# Designing a nanobody for the helical face of YciE

The surface this nanobody covers on YciE, a bacterial ferritin-like metal-binding protein, is almost entirely helical. It mixes nonpolar side chains and exposed glycines with acidic residues and several arginines.

Target sequence: MRFQQIKDLLRYLEQVHQMLSRLYGRLEREADAERSRLLLAYLRGREDAAMGHLADYEQQVGSAVADTWLELGFAEDLIAGINRCELSSAMTTDEIVATATAFEEKLVSELSRLARECPTDNTTRVLDALATLEQQRLTRLVHGAHRLDDV

Starting nanobody: EVQLVESGGGLVQPGGSLRLSCAASGVTSSIYAMGWFRQAPGKGREFVATHTTDDGEDRTNYADSVKGRFTISRDNAGNSVYLQMNSLRAEDTAVYYCLFIAEDSSNPWRADNYWGQGTQVTVSS

This is the structural model for those sequences.
Amino acid sequence: MRFQQIKDLLRYLEQVHQMLSRLYGRLEREADAERSRLLLAYLRGREDAAMGHLADYEQQVGSAVADTWLELGFAEDLIAGINRCELSSAMTTDEIVATATAFEEKLVSELSRLARECPTDNTTRVLDALATLEQQRLTRLVHGAHRLDDV
Amino acid sequence: EVQLVESGGGLVQPGGSLRLSCAASGVTSSIYAMGWFRQAPGKGREFVATHTTDDGEDRTNYADSVKGRFTISRDNAGNSVYLQMNSLRAEDTAVYYCLFIAEDSSNPWRADNYWGQGTQVTVSS
Repeated sequence: MRFQQIKDLLRYLEQVHQMLSRLYGRLEREADAERSRLLLAYLRGREDAAMGHLADYEQQVGSAVADTWLELGFAEDLIAGINRCELSSAMTTDEIVATATAFEEKLVSELSRLARECPTDNTTRVLDALATLEQQRLTRLVHGAHRLDDV
Repeated sequence: EVQLVESGGGLVQPGGSLRLSCAASGVTSSIYAMGWFRQAPGKGREFVATHTTDDGEDRTNYADSVKGRFTISRDNAGNSVYLQMNSLRAEDTAVYYCLFIAEDSSNPWRADNYWGQGTQVTVSS
């Protein structure tokens, strides 16, 4: 996926989090075990919160930053990967955590790569901020999942 | 900061009833799940009852050991969860913890799971 301007990236990230929220909601309805459903409700909530924050962030940065040329892209189509994701109704909490961690790791990796390849300081600053936020979400995912798994 | 206040525990005779309450502060209106878990001495924490909301649809689930005896509910505002416990047995003796999966009002981009401090329920003659 190639982005012409910063706003195109921000809107794609909102869509990624929206699609993750929809995935976790579907898996939640399909899961047999209450622990799996509870973990998926947690993951769904994390994605809804992230989507809301990115919408606020786009307004906060203003049009001058949002209209800045980027002309870089992700190597993978993250949304296509989310759409292909399936787990059996007997899904375990370990399988759910591995799936969610893999998506989040790809997102952090792609943002970090763009930040390193970006030719301008202003664009690099936005990409670093986004990568840092997603890295913090990844760290909290692991800790939060462990707290729910131990119950 | 999210804070959960549990109440309603105590000592009760077998066959008796208790009602546990848990009030959350510091959460937004985005509450994705609420529940009750319990931990008896020397054992792991076990699932008792949950209430989840997905796409406007509410769903409750109970551990087999409490079905028909315990009822989970929430207030209209959604910031409190209750557990009505009837026909209590000695094996229901435990510390009961409430759980919220919710957005923190101080950090709304991030949802997390939050646990209460626990309230003791003792069923003894």

Numbering is sequential along each chain and follows no antibody scheme. All structures and binding changes are computed predictions, not measurements. Each trial mutates the best design so far, called the reference.

## Trial 1: E103N+W109Y

Q: Does E103N+W109Y make this a better or a worse predicted binder?

A: A far better one, which becomes the reference. In CDR3, Glu103 rests on target Ala49, which Asn103 only grazes. Trp109 lies against target His53, Leu133 and Arg137, whereas Tyr109 covers Gly52, His53 and Asp56 and hydrogen-bonds to that aspartate.

Elsewhere, binder Arg45 gains a backbone hydrogen bond with target Arg35, binder Arg59 escapes the like charge of target Arg37, and binder Asn113 loses a hydrogen bond to target Arg147. Neither mutation can be credited alone.

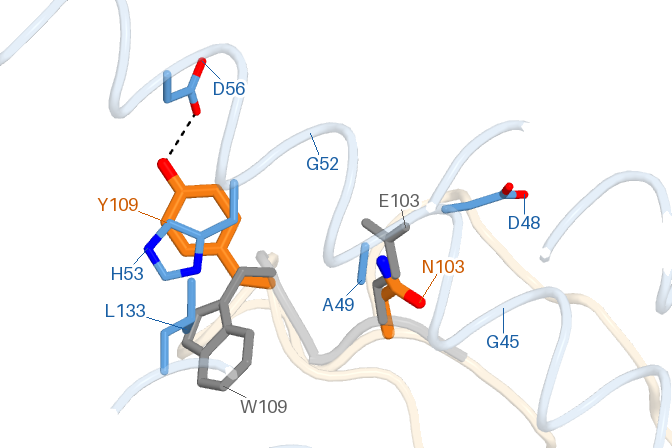
E103N and W109Y near target Ala49, His53 and Asp56, with old side chains gray, new ones orange and target residues blue. The close-ups each come from a single predicted structure, whose polar contacts are dashed; only those that persist from model to model count as bonds in the text.

## Trial 2: Y32L

Q: Does Y32L make the modelled association less stable?

A: Yes, far less stable. Tyr32 in CDR1 sits over target Gly45 and Asp48; with leucine there, the nanobody cannot be placed reliably. A flat ring may cover the helix at a glycine better than a shorter, branched chain.

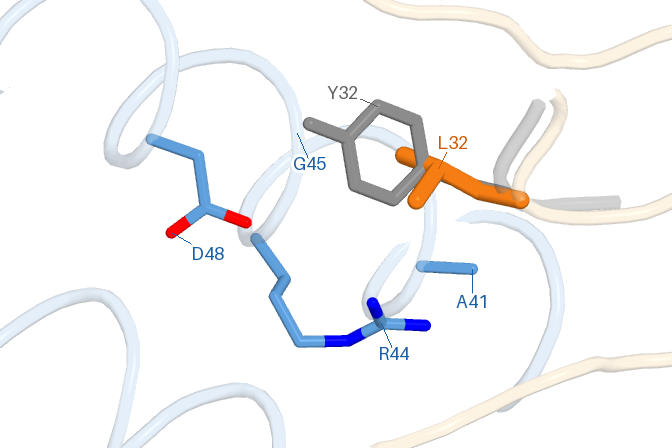
Y32L beside target Ala41, Arg44, Gly45 and Asp48.

## Trial 3: D58G+Y109W

Q: Does D58G+Y109W enhance predicted binding?

A: No, predicted binding falls sharply. Binder position 58, in CDR2, makes no lasting target contact before or after. Binder Trp109 keeps target His53 but gives up Gly52 and Asp56, hydrogen bond included. Binder Asp54 also loses its salt bridge to target Arg29 and its packing against Arg44. Glycine might loosen CDR2, but the two mutations are not separated here.

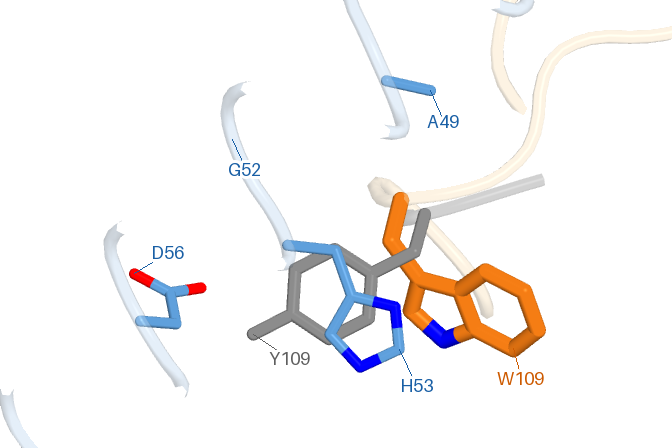
Y109W beside target Ala49, Gly52, His53 and Asp56.

## Trial 4: Y32F

Q: Would Y32F be expected to bind better or worse than the reference?

A: Far worse, with no dependable docking arrangement. Phenylalanine retains the ring that covers target Gly45 and Asp48 and lacks only the hydroxyl. That group therefore appears important, although this reference's contacts do not show why.

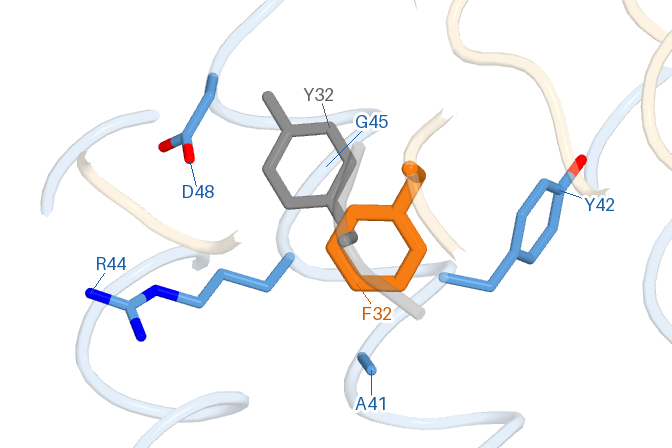
Y32F near target Ala41, Gly45 and Asp48.

## Trial 5: I101F

Q: Does I101F yield a better or a worse predicted binder?

A: A much worse one, whose position on the target is uncertain. Ile101 in CDR3 nestles among target Leu38, Ala41 and Tyr42. Phenylalanine is also hydrophobic, so the likely problem is fitting a larger, rigid ring into that space.

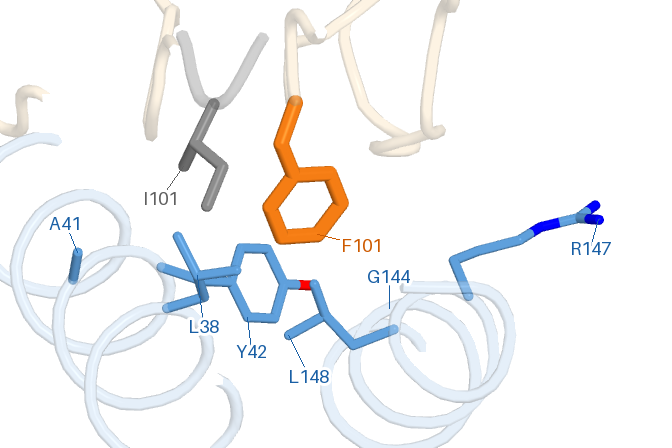
I101F among target Leu38, Ala41, Tyr42 and Leu148.

## Trial 6: T52I+Y109W

Q: Is T52I+Y109W predicted to destabilize the association?

A: No, the modelled association becomes more stable, and both mutations carry forward. In CDR2, Thr52 merely brushes target Glu28 and Leu38, while Ile52 presses against both and against Arg37, plausibly through its extra nonpolar bulk. Binder Trp109 stays on target Gly52, His53 and Asp56 without the hydrogen bond. Binder Asp54 loses its packing and salt bridge with target Arg44.

Tryptophan is thus acceptable here, which casts suspicion on D58G in trial 3 without proving it responsible.

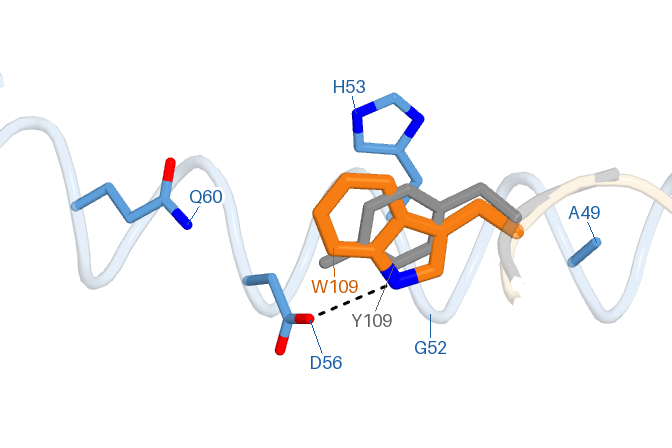
Y109W alongside target Gly52, His53, Asp56 and Gln60.

## Trial 7: D54N

Q: Is D54N expected to enhance binding?

A: Yes, it enhances predicted binding and joins the reference. Asp54 in CDR2 forms a salt bridge with target Arg29 but lies near negatively charged Glu28. Neutral Asn54 hydrogen-bonds to both and to the backbone of target Gly25, while resting against Gly25 and Arg44. An amide can donate as well as accept hydrogen bonds, which probably suits this patch of mixed charge.

Binder Tyr32 also gains contact with target Arg44 and a hydrogen bond to Asp48, and binder Phe37 meets target Val151.

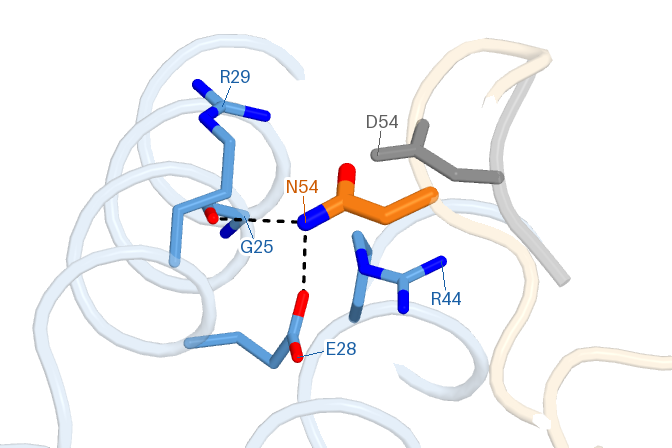
D54N among target Gly25, Glu28, Arg29 and Arg44.

## Trial 8: T50R+A111Y

Q: Is T50R+A111Y predicted to bind better or worse than the reference?

A: Far worse, and no trustworthy complex emerges. Thr50 in CDR2 hydrogen-bonds to target Glu34 and touches Leu38, while Ala111 in CDR3 lies against target Gly45. Both replacements are much larger, so either could crowd the interface.

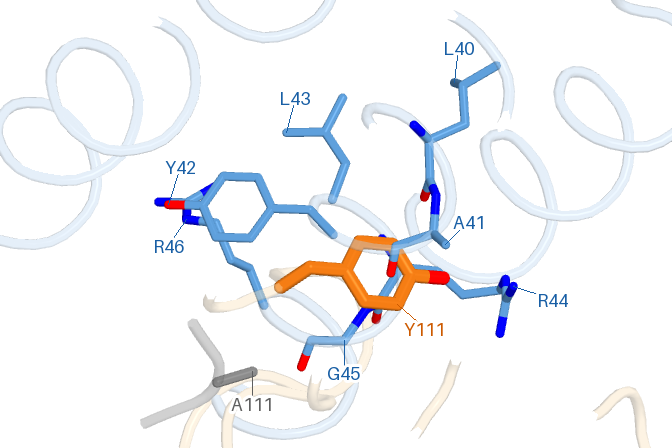
A111Y, overlaid on the reference pose, near target Tyr42, Gly45 and Arg46.

## Trial 9: I52S+R110T

Q: Does I52S+R110T give a better or a worse predicted binder?

A: Neither; it stays comparable, and the reference is retained. Binder Ser52 gives up isoleucine's contacts with target Arg37 and Leu38 and only skims Glu28. In CDR3, Thr110 removes a positive charge near target Arg140 and makes just glancing contacts.

Binder Trp109 gains a backbone hydrogen bond with target Ala50 and contact with Leu133. However, binder Tyr32 loses its hydrogen bond to target Asp48, and binder Arg59 its salt bridge to target Glu28. Gains and losses may cancel.

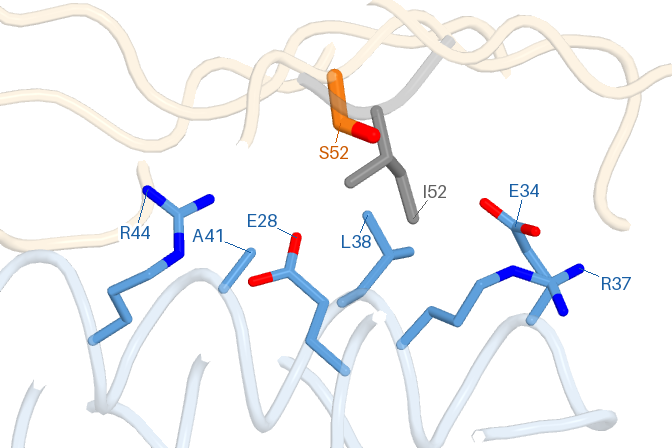
I52S near target Glu28, Arg37 and Leu38.

## Trial 10: T53I

Q: Does T53I make the computed association less stable?

A: No, predicted stability is about the same, and the mutation is not kept. Either residue at this CDR2 position makes a backbone hydrogen bond with target Arg44, which may explain why the side chain matters little. Binder Asn113 loses a hydrogen bond to target Arg147 at no evident cost.

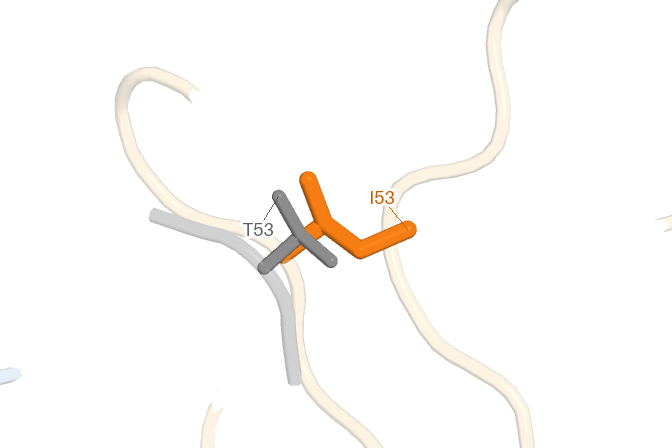
T53I, with no target residue near enough to be drawn.

## Trial 11: T50R+R110Y

Q: Does T50R+R110Y enhance modelled binding?

A: No, it greatly reduces it, leaving the binding mode unresolved. Binder Tyr110 removes the like charge near target Arg140, but binder Arg50 replaces the threonine fitted against target Glu34 and Leu38. T50R, shared with trial 8, is the natural suspect, though it is not isolated.

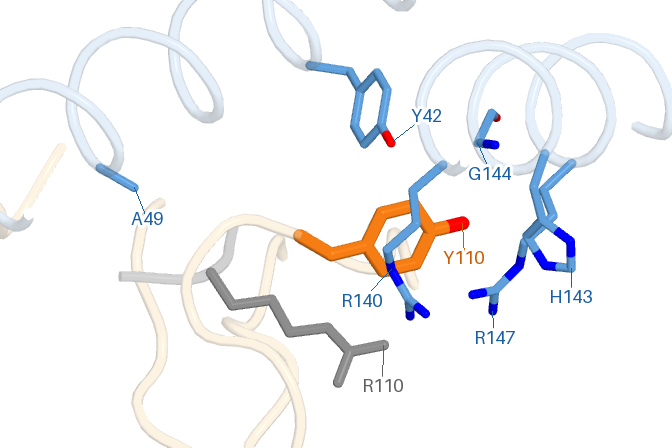
R110Y near target Arg140, His143 and Arg147.

## Trial 12: Y32K+I52S

Q: Should Y32K+I52S be expected to bind better or worse than the reference?

A: Far worse, with no convincing placement. Binder Tyr32 now spans target Ala41, Arg44, Gly45 and Asp48. Lysine could in principle pair with Asp48, but it lacks the ring and brings positive charge near Arg44. Shrinking binder Ile52, which contacts target Arg37 and Leu38, is tolerated in trial 9, so Y32K is the likelier cause.

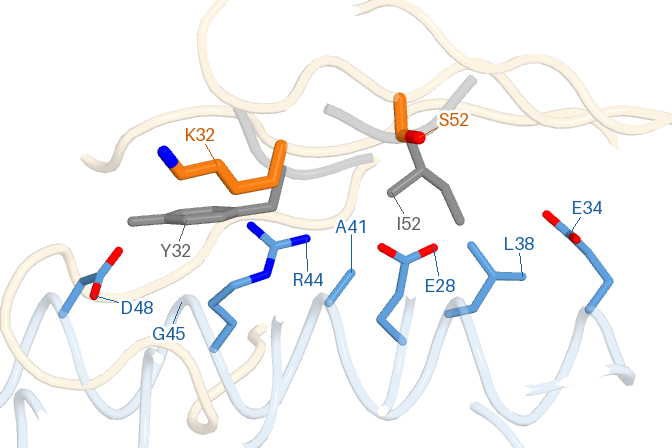
Y32K and I52S, overlaid on the reference pose, near target Leu38, Arg44 and Asp48.

## Trial 13: T50I

Q: Does T50I turn the nanobody into a better or a worse predicted binder?

A: A far worse one, lacking a reliable orientation. Isoleucine keeps the branched shape of binder Thr50 but adds bulk and drops the hydroxyl able to bond with target Glu34. This single mutation suggests that the position needs a small polar side chain.

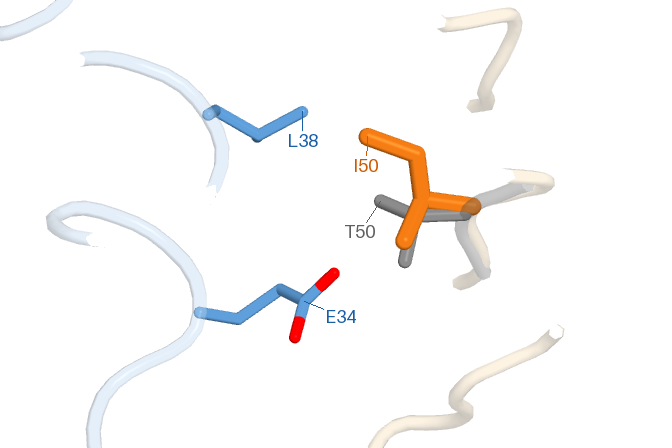
T50I, overlaid on the reference pose, beside target Glu34 and Leu38.

## Trial 14: Y32F

Q: On the present reference, does Y32F make the predicted association less stable?

A: Yes, far less stable, and the docking is again uncertain. This time the contacts offer a reason: binder Tyr32 hydrogen-bonds to target Asp48, which a phenylalanine side chain cannot do. That may be only part of the story, since trial 4 shows a similar drop from a reference without that bond.

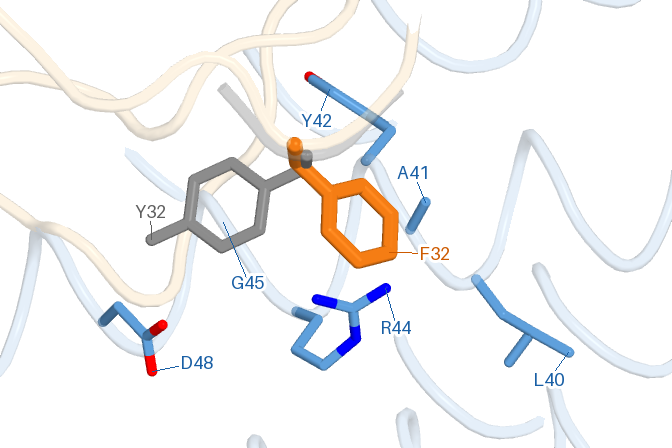
Y32F, overlaid on the reference pose, near target Arg44, Gly45 and Asp48.

## Trial 15: Y32L+T50R

Q: Is Y32L+T50R predicted to enhance binding?

A: No, computed binding is much reduced, and the complex is poorly defined. The binder loses the hydroxyl-bearing residues that bond with target Asp48 and Glu34. Y32L alone is very costly in trial 2, so this pair says little more about arginine.

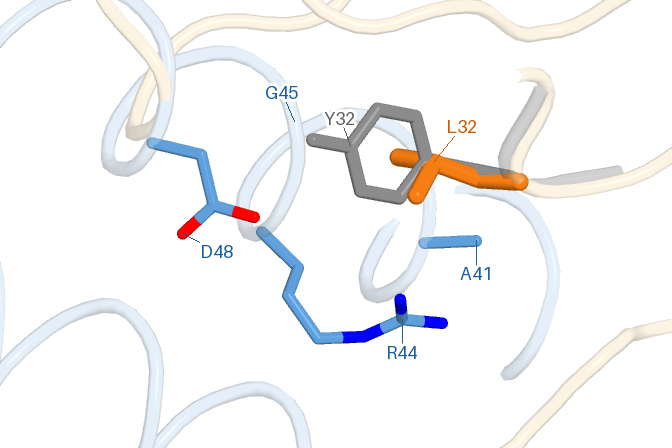
Y32L, overlaid on the reference pose, beside target Ala41, Arg44, Gly45 and Asp48.

## Trial 16: Y32L+R110H

Q: Would Y32L+R110H bind better or worse, according to the prediction?

A: Worse than the reference. Binder Leu32 only grazes target Ala41, Arg44 and Gly45 and loses Asp48 entirely. Binder His110 replaces a like-charge pairing with packing and a hydrogen bond to target Arg140. This may soften the loss relative to other Leu32 variants, but R110H is not tested alone.

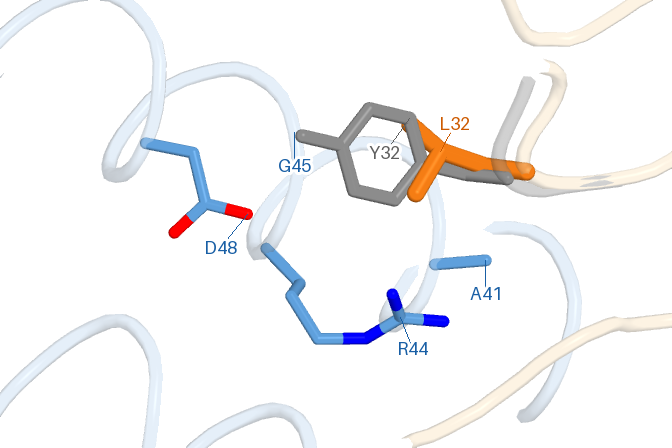
Y32L facing target Ala41, Arg44, Gly45 and Asp48.

## The resulting design

The best design comes from trial 7 and is predicted to bind far better than the start. It carries T52I+D54N+E103N, with position 109 back to tryptophan.

Final nanobody: EVQLVESGGGLVQPGGSLRLSCAASGVTSSIYAMGWFRQAPGKGREFVATHITNDGEDRTNYADSVKGRFTISRDNAGNSVYLQMNSLRAEDTAVYYCLFIANDSSNPWRADNYWGQGTQVTVSS

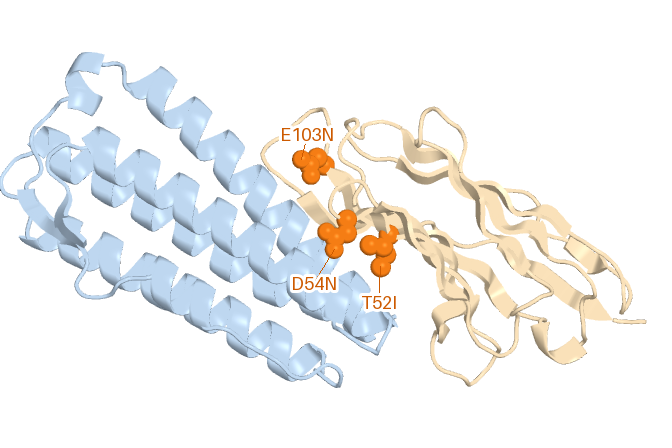
The final complex, with the target pale blue, the binder pale orange and side chains that differ from the start as orange spheres.

## What this target wants from a binder

The predictions favor tyrosine at binder position 32, over target Gly45 and Asp48, and threonine at 50, bonded to target Glu34. Binder position 54 does better with a neutral amide than an acid beside target Glu28 and Arg29.

Around target Leu38, the favored design uses aliphatic Ile101 and Ile52, though the latter is not indispensable. It also has an aromatic ring at 109, against target His53, and asparagine at 103, whose own contribution is unknown. Unmutated contacts complete the interface: binder Phe37 and Trp115 meet target Val151, and binder Asp112 and Asn113 engage target Arg147.

The predictions argue against replacing binder Tyr32, even with phenylalanine, and against enlarging Thr50 or Ile101. Glycine at 58 and tyrosine at 111 are suspect only from paired mutations, while binder positions 53 and 110 appear to leave room for change.